# Minibinder variants against a bacterial aminoglycoside phosphotransferase domain-containing protein

The binder covers a surface of helices and loops on a bacterial aminoglycoside phosphotransferase domain-containing protein, where nonpolar side chains lie alongside polar and charged ones. It is a 64-residue minibinder that meets this surface mainly with its first two helices. All structures and effects on binding are computed predictions, not measurements.

Target sequence: MKMNFEQIKAAFDQETAQRKLVRKRDEIPMAFEDITTDWLDDVLGAKANGSTVTGFTLGPEDEGTSSRRRIEIQYSSEQHTLPSSVFCKATFTLPSRCLLGMNGAIEGEVKFYNIVRPQLDIEAPTARFANFNPNTLNSIVMLDDMTGSVTFSDHTTVITEQLAKEQLGILAKLHGKYYQSAALQGELSYLNTWSDFFTITANEAGFGPQADIGFREAKEVIPANLFKKADQIWPATLASVNAHKSLPHTVVHSDVHLKNWYITADKHMGLSDWQCMCVGHWGRDLAYVLSTSLTIGDRRAWEKDLIQYYLKELKANGGPDTPFGDAWNYYRQNLFGALAWWTPVLSPNPDVPDMQPRDTSLEFISRMTHAIDDTQALDSL

Starting binder: MKEDLIELFKFFRKQPRHDRVVMLRIFPQYYGDDEEAVEEVEELLFSGKYSYDESVERFKEIIS

Co-folded model of the target and the binder:
């Protein structure tokens, strides 16, 4: 659904004028204060689980690209499997609807939780409820609350070979499930391709010049031999995205850098932040996860064995039987698309941080450029 | 109209650079097709020459 700004603004103003407490699951609130115990009862299905919602407490607001809030829930009975708290994400505000609605992320995230997530036996967030109004771009996603039960990874997190295999196992289940699936032309036909998304975003945001600036600003962490080829990086990126168009498609997460993974209390990897889910070749996720999750030394030691492991798991989960040589070429090609999101992020804007800190960006750029150099990835294009 | 534009600019100026492009789609639709103004807004969003506070004040001047 493509709405222009004037349509979004008009729908938002009309919804604001009609703002009310919500009581039924087909009503999306405009603020967390508009939620009632009746609404929670309906969306959680409490009566079908032997209870009713008798009260709730709103946690502190967390402002970002969306409106976020924890809800603590009280029930009439304790004999149930209903959550004592949930974490909600919503597009209550005009700016969030513009950002997430105009790029399709709202519909993508809601449909991930309602359509794709139930088909996957993986460690990933689950929604108790998700709803989206395509006429207003209002939405709400109600997730199991993972506060205090998981630890999100960052660039300092050490990923063992076993944890890397868990990451690859999760990806193999996703990629195998939807490999050339009829669903891509059916219930998932709303998804963009990776190549189209990248091309449109890069052209509109001027990624070429900014990626070049960021690459050169990262000189201290880039292999000297690769840095001498700085002028070849952006053209290789565009070539890799174009080559990607003709490869067989599946569903890809597309944003599998290490910071979007978490570790459970019993030490298992989980994958979060599914709003960028799209259609593409599995090489996108394979290159991105290995080249951001592993230190340079561990990647050098393990990458070929890990790619072999991934290919075995991919086939076991409904994917193709891929010769290692072909997979090695796809892996090398897709390193450029992984790097491309991080070099422009080295913005010379010291007062308003980007979503990614500078030290994180430099560490991931270091890992990705060493992978490009070590594997002679420029020769794969 | 002006307050909406200011709030939108403040929001998008705080986003990662690749998301800021949405403001460049919105601004001409809401303010009008003034090529010079669009170029100035693009510079405020992407050039890195201005702090957040400087960017907001300059944006207010553009739309005044």
């Amino acid at each position: 659904m493509k709405m222009n700004f004037e349509q979004i603004k008009a729908a938002f103003d009309q919804e604001t004028a009609q703002r009310k407490l919500v009581r039924k699951r087909d009503e999306i609130p405009m603020a967390f204060e508009d939620i009632t115990t009746d609404w929670l009862d309906d969306v959680l299905g409490a009566k079908a689980n032997g209870s009713t919602v008798t009260g709730f407490t709103l946690g502190p607001e967390d402002e970002g690209t969306s409106s976020r809030r924890r809800i603590e829930i009280q029930y009439s009975s304790e004999q149930h499997t209903l959550p004592s708290s949930v974490f909600c994400k919503a597009t209550f505000t005009l700016p969030s609807r513009c950002l997430l609605g105009m790029n399709g992320a709202i519909e993508g995230e809601v449909k991930f939780y309602n359509i794709v997530r139930p088909q996957l036996d993986i460690e990933a967030p689950t929604a108790r409820f998700a709803n989206f109004n395509p006429n207003t771009l209002n939405s709400i996603v109600m997730l199991d609350d993972m506060t205090g039960s998981v630890t999100f990874s960052d660039h300092t997190t050490v990923i063992t070979e076993q944890l890397a295999k868990e990451q690859l196992g999760i990806l193999a289940k996703l990629h195998g499930k939807y490999y050339q699936s009829a669903a891509l032309q059916g219930e998932l036909s709303y998804l963009n391709t990776w190549s189209d998304f990248f091309t449109i975003t890069a052209n509109e945001a001027g990624f070429g010049p900014q990626a070049d600036i960021g690459f050169r600003e990262a000189k201290e962490v880039i292999p000297a031999n690769l840095f001498k080829k700085a002028d070849q990086i952006w053209p290789a990126t565009l070539a890799s995205v174009n080559a990607h168009k003709s490869l067989p498609h599946t569903v890809v997460h597309s944003d599998v850098h290490l910071k979007n993974w978490y570790i459970t209390a019993d030490k298992h990897m989980g994958l979060s932040d599914w709003q960028c889910m799209c259609v593409g070749h599995w090489g996108r996720d394979l290159a991105y996860v290995l080249s951001t999750s592993l230190t340079i030394g561990d990647r050098r030691a393990w990458e070929k064995d890990l790619i072999q492991y991934y290919l075995k798991e991919l086939k076991a989960n409904g994917g193709p039987d891929t010769p290692f040589g072909d997979a090695w070429n796809y892996y090398r090609q897709n390193l450029f698309g992984a790097l491309a999101w991080w070099t422009p992020v080295l913005s010379p804007n010291p007062d308003v941080p980007d979503m990614q800190p500078r030290d994180t960006s430099l560490e991931f750029i270091s890992r990705m450029t060493h992978a490009i150099d070590d594997t002679q990835a420029l020769d794969s294009l | 109209m002006k307050e909406d534009l200011i709030e939108l600019f403040k929001f998008f100026r705080k986003q990662p650079r690749h998301d800021r492009v949405v403001m460049l789609r919105i601004f001409p639709q809401y303010y009008g097709d003034d090529e010079e103004a669009v170029e100035e807004v693009e510079e405020l969003l992407f050039s890195g020459k201005y702090s957040y506070d400087e960017s907001v004040e300059r944006f207010k001047e553009i739309i005044s």

Each step mutates the baseline, the best binder so far, beginning with this sequence.

Step 1. F11I replaces a helix 1 phenylalanine that rests against target T65, P95 and L99. Put simply, the binder is predicted to stick less tightly, and F11 stays. The variant cannot be placed reliably on the target, so there are no contacts to explain the loss.

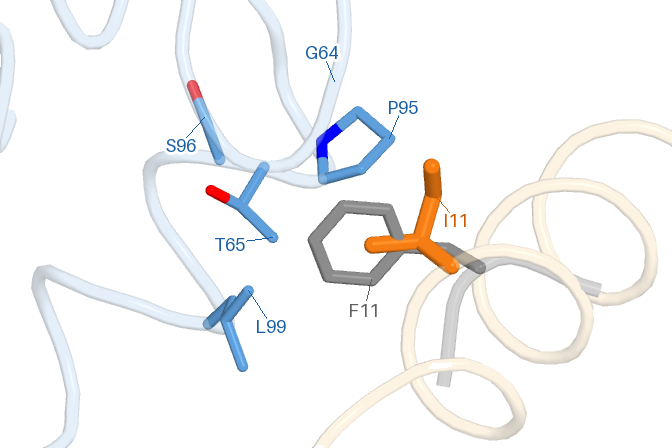
F11I, with the old side chain in gray, the new one in orange, and target residues including T65, P95 and L99 in blue. Dashes in these pictures mark polar contacts in a single prediction; only those that persist from model to model count as bonds in the text.

Step 2. R17H/V21R alters helix 2, where R17 touches target Q210 and V21 touches target E204 and A205. The variant is expected to bind about as well as the baseline and is not kept. H17 only grazes target Q210, P344 and V352, and binder I26 loses target M102. R21 contacts A205 but forms no salt bridge with E204, which may be why its charge adds nothing evident.

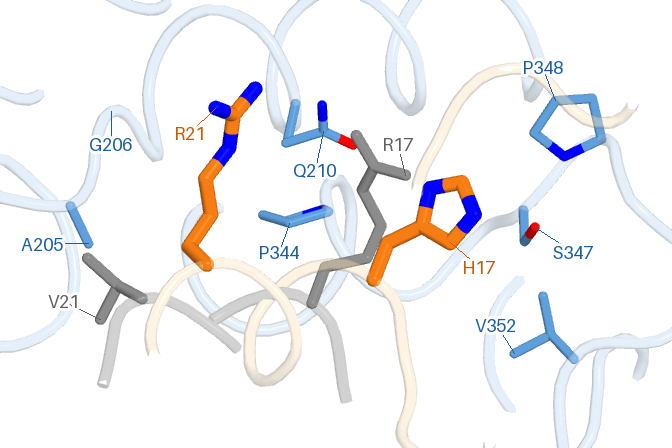
R17H/V21R near target A205, Q210, P344 and V352.

Step 3. F11L/Q29H replaces the ring lying on target T65, P95 and L99, along with a helix 2 glutamine that hydrogen-bonds to the backbone of target F5. Against the baseline, predicted binding is weaker, and both mutations are dropped. No dependable bound arrangement emerges, and the loss cannot be assigned to either one.

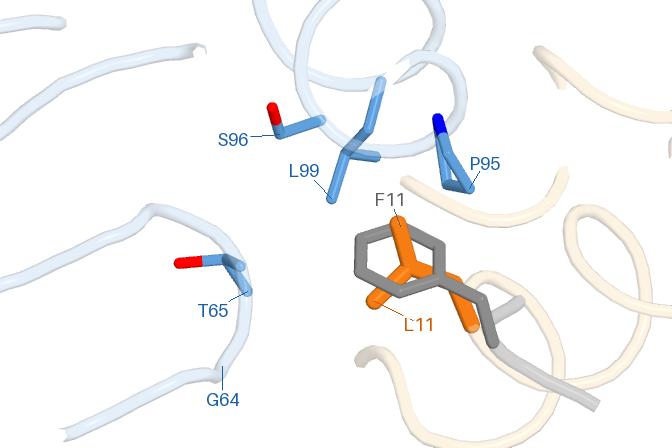
F11L beside target T65, P95 and L99.

Step 4. F11V/R25K removes the same ring and changes helix 2 residue R25, which touches target M102 and forms a salt bridge with target E204. The modelled binder holds on much as before, so the baseline stands. V11 reaches only P95, while K25 keeps the salt bridge but loses M102. The ring is thus dispensable in this pairing, although the contacts do not explain why it fares better than the isoleucine and leucine variants.

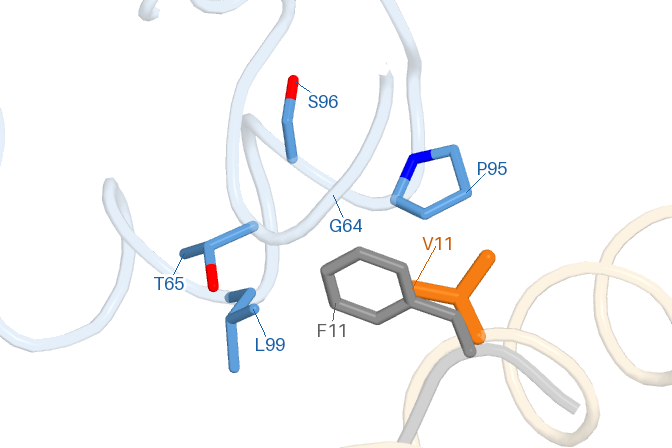
F11V beside target T65, P95 and L99.

Step 5. L8E puts an acid in place of a helix 1 leucine that sits against target F5 and P95. The variant is predicted to bind worse and is set aside. Its placement is uncertain, but a plausible cause is the cost of stripping water from a carboxylate next to two nonpolar rings.

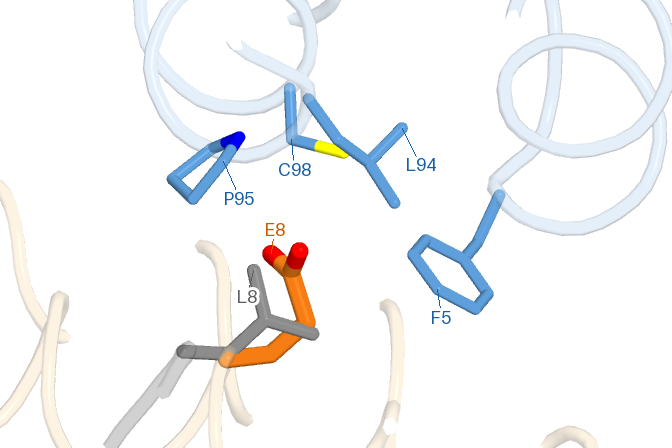
L8E among target F5, L94, P95 and C98.

Step 6. Q15L/R17L changes loop residue Q15, which skims target T65 and L99, and R17, which lies against target Q210. Relative to the baseline, computed binding is stronger, and both leucines are carried forward. L15 contacts L99, L17 adds target P344 to Q210, and binder R25 gains a hydrogen bond to the backbone of target M102. Extra nonpolar contact probably helps, though neither mutation can be credited alone.

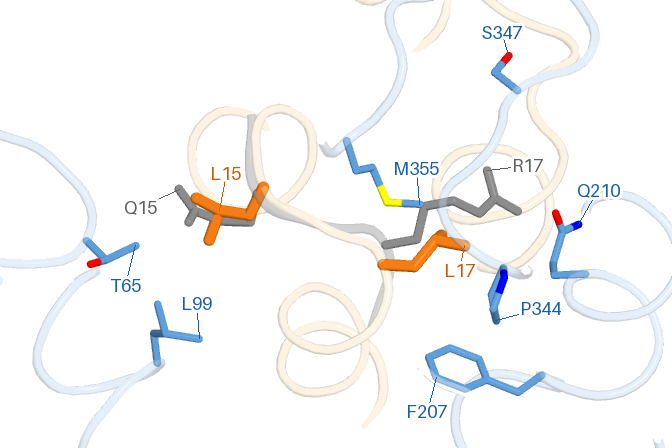
Q15L/R17L with target T65, L99, Q210 and P344.

Step 7. M1W/Q29Y replaces the first residue, which has no persistent target contact, and Q29, which now only brushes target N4 and F5. In short, the predicted grip is about the same, and neither mutation is kept. W1 finds no lasting partner, while Y29 lies on target F5 and E6 and binder F11 gains target T65. Losses may offset this, as binder R25 and I26 give up contacts with target M102, and Y30 with E6.

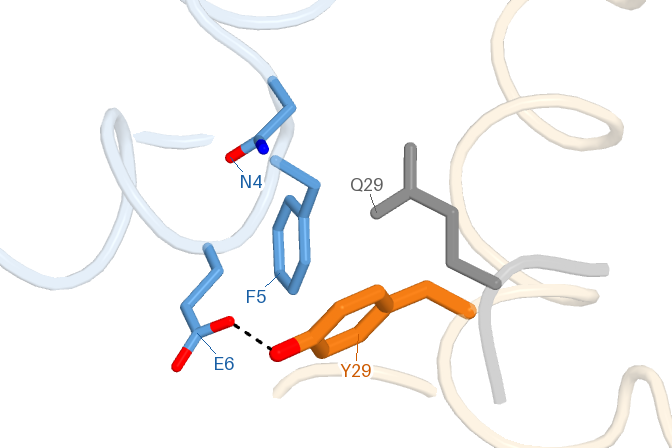
Q29Y next to target N4, F5 and E6.

Step 8. D4W/F12Y alters helix 1, where D4 touches target F5 and forms a salt bridge with target K9, and binder F12 touches target L99. The pair makes the design bind worse in the prediction and is discarded. W4 contacts the target's K9, F12 and L94, and Y12 keeps L99 while hydrogen-bonding to the backbone of target P95. Losing the salt bridge may outweigh these gains, but several other contacts also shift and the mutations are not separated.

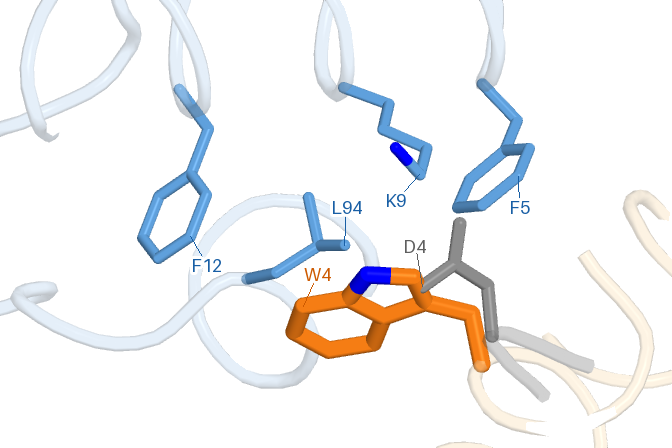
D4W with target F5, K9, F12 and L94.

Step 9. V22F/Y30L changes two helix 2 residues: V22 on target L99 and M102, and Y30 on target F5 and E6. Compared with the baseline, modelled binding is stronger, and both are adopted. F22 additionally reaches target N103, and L30 keeps the tyrosine's partners. Helix 1 gains contacts with target L94 and T65, suggesting a better overall fit even though binder L15 and R25 each lose a contact.

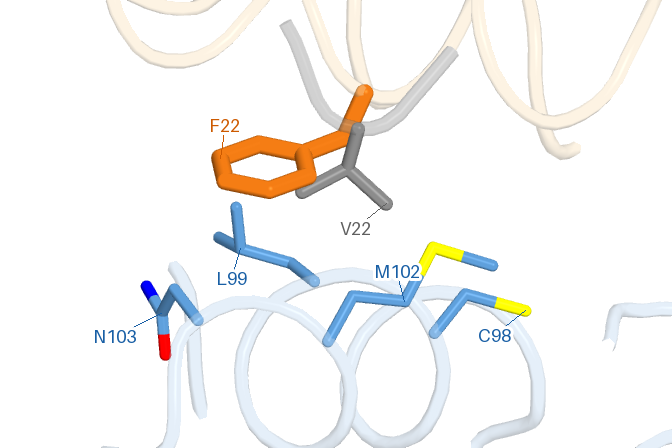
V22F facing target C98, L99, M102 and N103.

Step 10. R13M/F22V replaces a helix 1 arginine at the fringe of target N349 and V352, and removes the ring on target L99, M102 and N103. This binder is predicted to stick more tightly and becomes the baseline. M13 scarcely reaches V352, and V22 retains L99 and M102. Binder L5 gains target F5 and L8 trades target L94 for C98, so helix 1 may seat better, although Y52 loses a hydrogen bond to target D351. Phenylalanine at position 22 is evidently not needed to surpass the step 6 design.

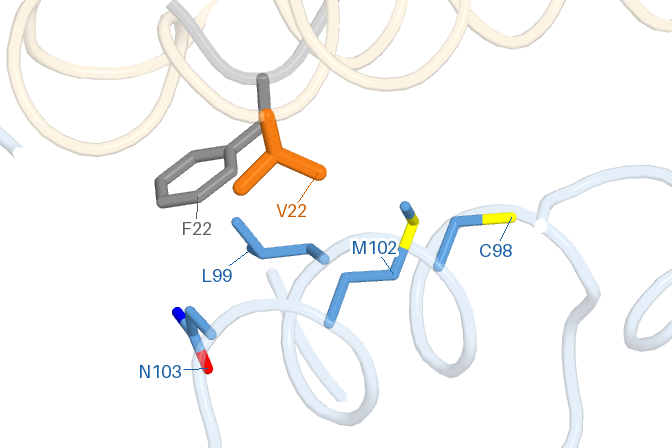
F22V facing target C98, L99, M102 and N103.

Step 11. L8F enlarges the leucine nestled against target F5, P95 and C98. The variant is expected to bind far worse, so L8 remains. F8 keeps all three partners and adds target L94, but binder M1 and L5 lose F5, and D4 no longer packs against target K9. The larger ring probably pushes the start of helix 1 away from the surface.

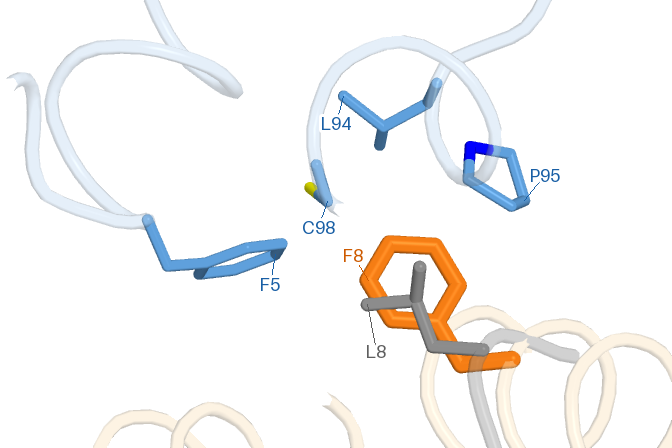
L8F among target F5, L94, P95 and C98.

Step 12. M13R/Q29E changes M13, in marginal contact with target V352, and Q29, which here touches target N4 and hydrogen-bonds to the backbone of target F5. Predicted binding is roughly equivalent to that of the baseline, which is retained. R13 stays peripheral, while E29 hydrogen-bonds to N4 and the backbones of target F5 and E6. Repulsion from the nearby E6 carboxylate may cancel the benefit of those bonds.

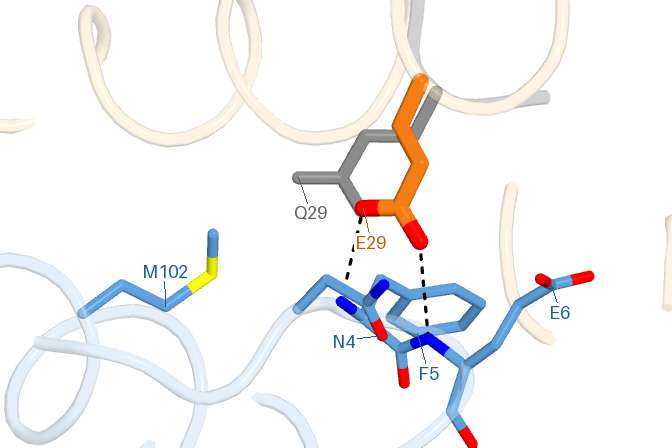
Q29E near target N4, F5, E6 and M102.

Step 13. V21L/S51T changes V21, which contacts target A205, and a loop serine that grazes target D351. Put simply, the computed hold is looser, and neither mutation is kept. L21 touches target F207 as well as A205, and T51 has no stable partner. These contacts do not account for the decline.

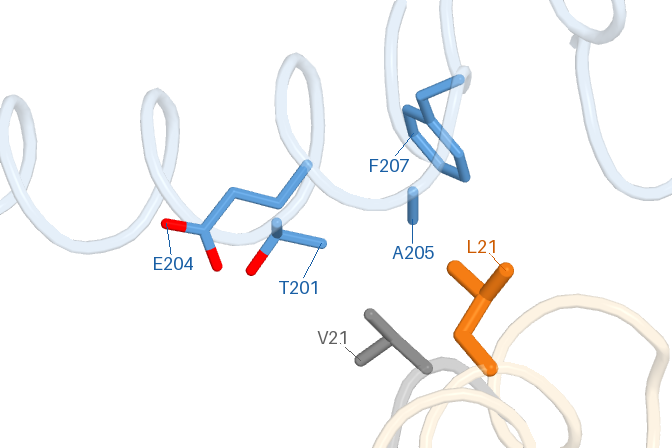
V21L with target T201, E204, A205 and F207.

Step 14. P28K replaces a helix 2 proline that makes no sustained contact with the target. The variant is predicted to bind better and becomes the baseline. K28 has no regular partner either, so the contacts offer no explanation. Proline lacks the backbone hydrogen used in helical bonding, and lysine may steady the helix that presents binder R25, I26, Q29 and L30.

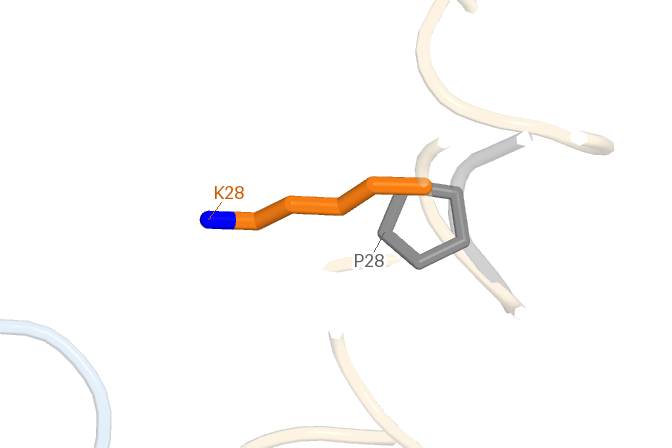
P28K, with no target residue close enough to be drawn.

The best design overall is that of step 14. It carries R13M/Q15L/R17L/P28K/Y30L, has a confidently modelled interface, and is predicted to bind far better than the starting binder.

Final binder: MKEDLIELFKFFMKLPLHDRVVMLRIFKQLYGDDEEAVEEVEELLFSGKYSYDESVERFKEIIS

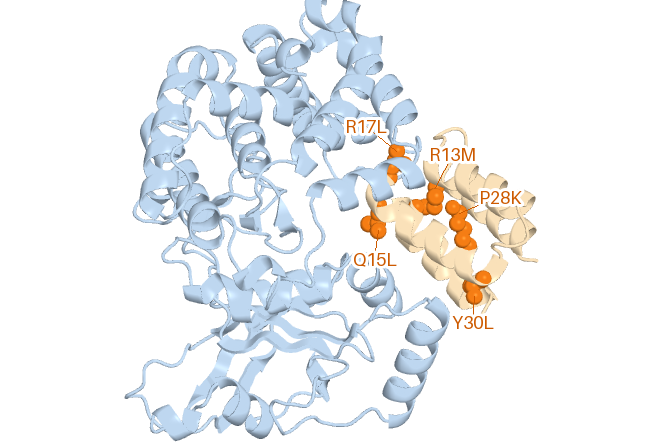
The whole final complex, with the target in pale blue, the binder in pale orange, and side chains that differ from the start as orange spheres.

For this target, the predictions favor nonpolar cover over its F5, P95, C98, L99 and M102, supplied by binder L5, L8, F11, F12, L15, V22, I26 and L30. Position 8 does best with leucine, since glutamate fares worse and phenylalanine far worse. Phenylalanine is the safest choice at position 11, although valine is tolerated alongside R25K. Binder L17 and H18 extend the interface to target Q210, P344, F207 and W341, and leucines at 15 and 17 are favored as a pair.

The favored designs also keep an acid at position 4 opposite target K9, a base at 25 opposite target E204, and glutamine at 29 near the backbone of target F5. Valine suffices at positions 21 and 22, and lysine is preferred to proline at 28. The predictions argue against charge or extra bulk at position 8, isoleucine at 11, and the pairs F11L/Q29H, D4W/F12Y and V21L/S51T. A larger side chain that reaches more of the target does not necessarily improve predicted binding.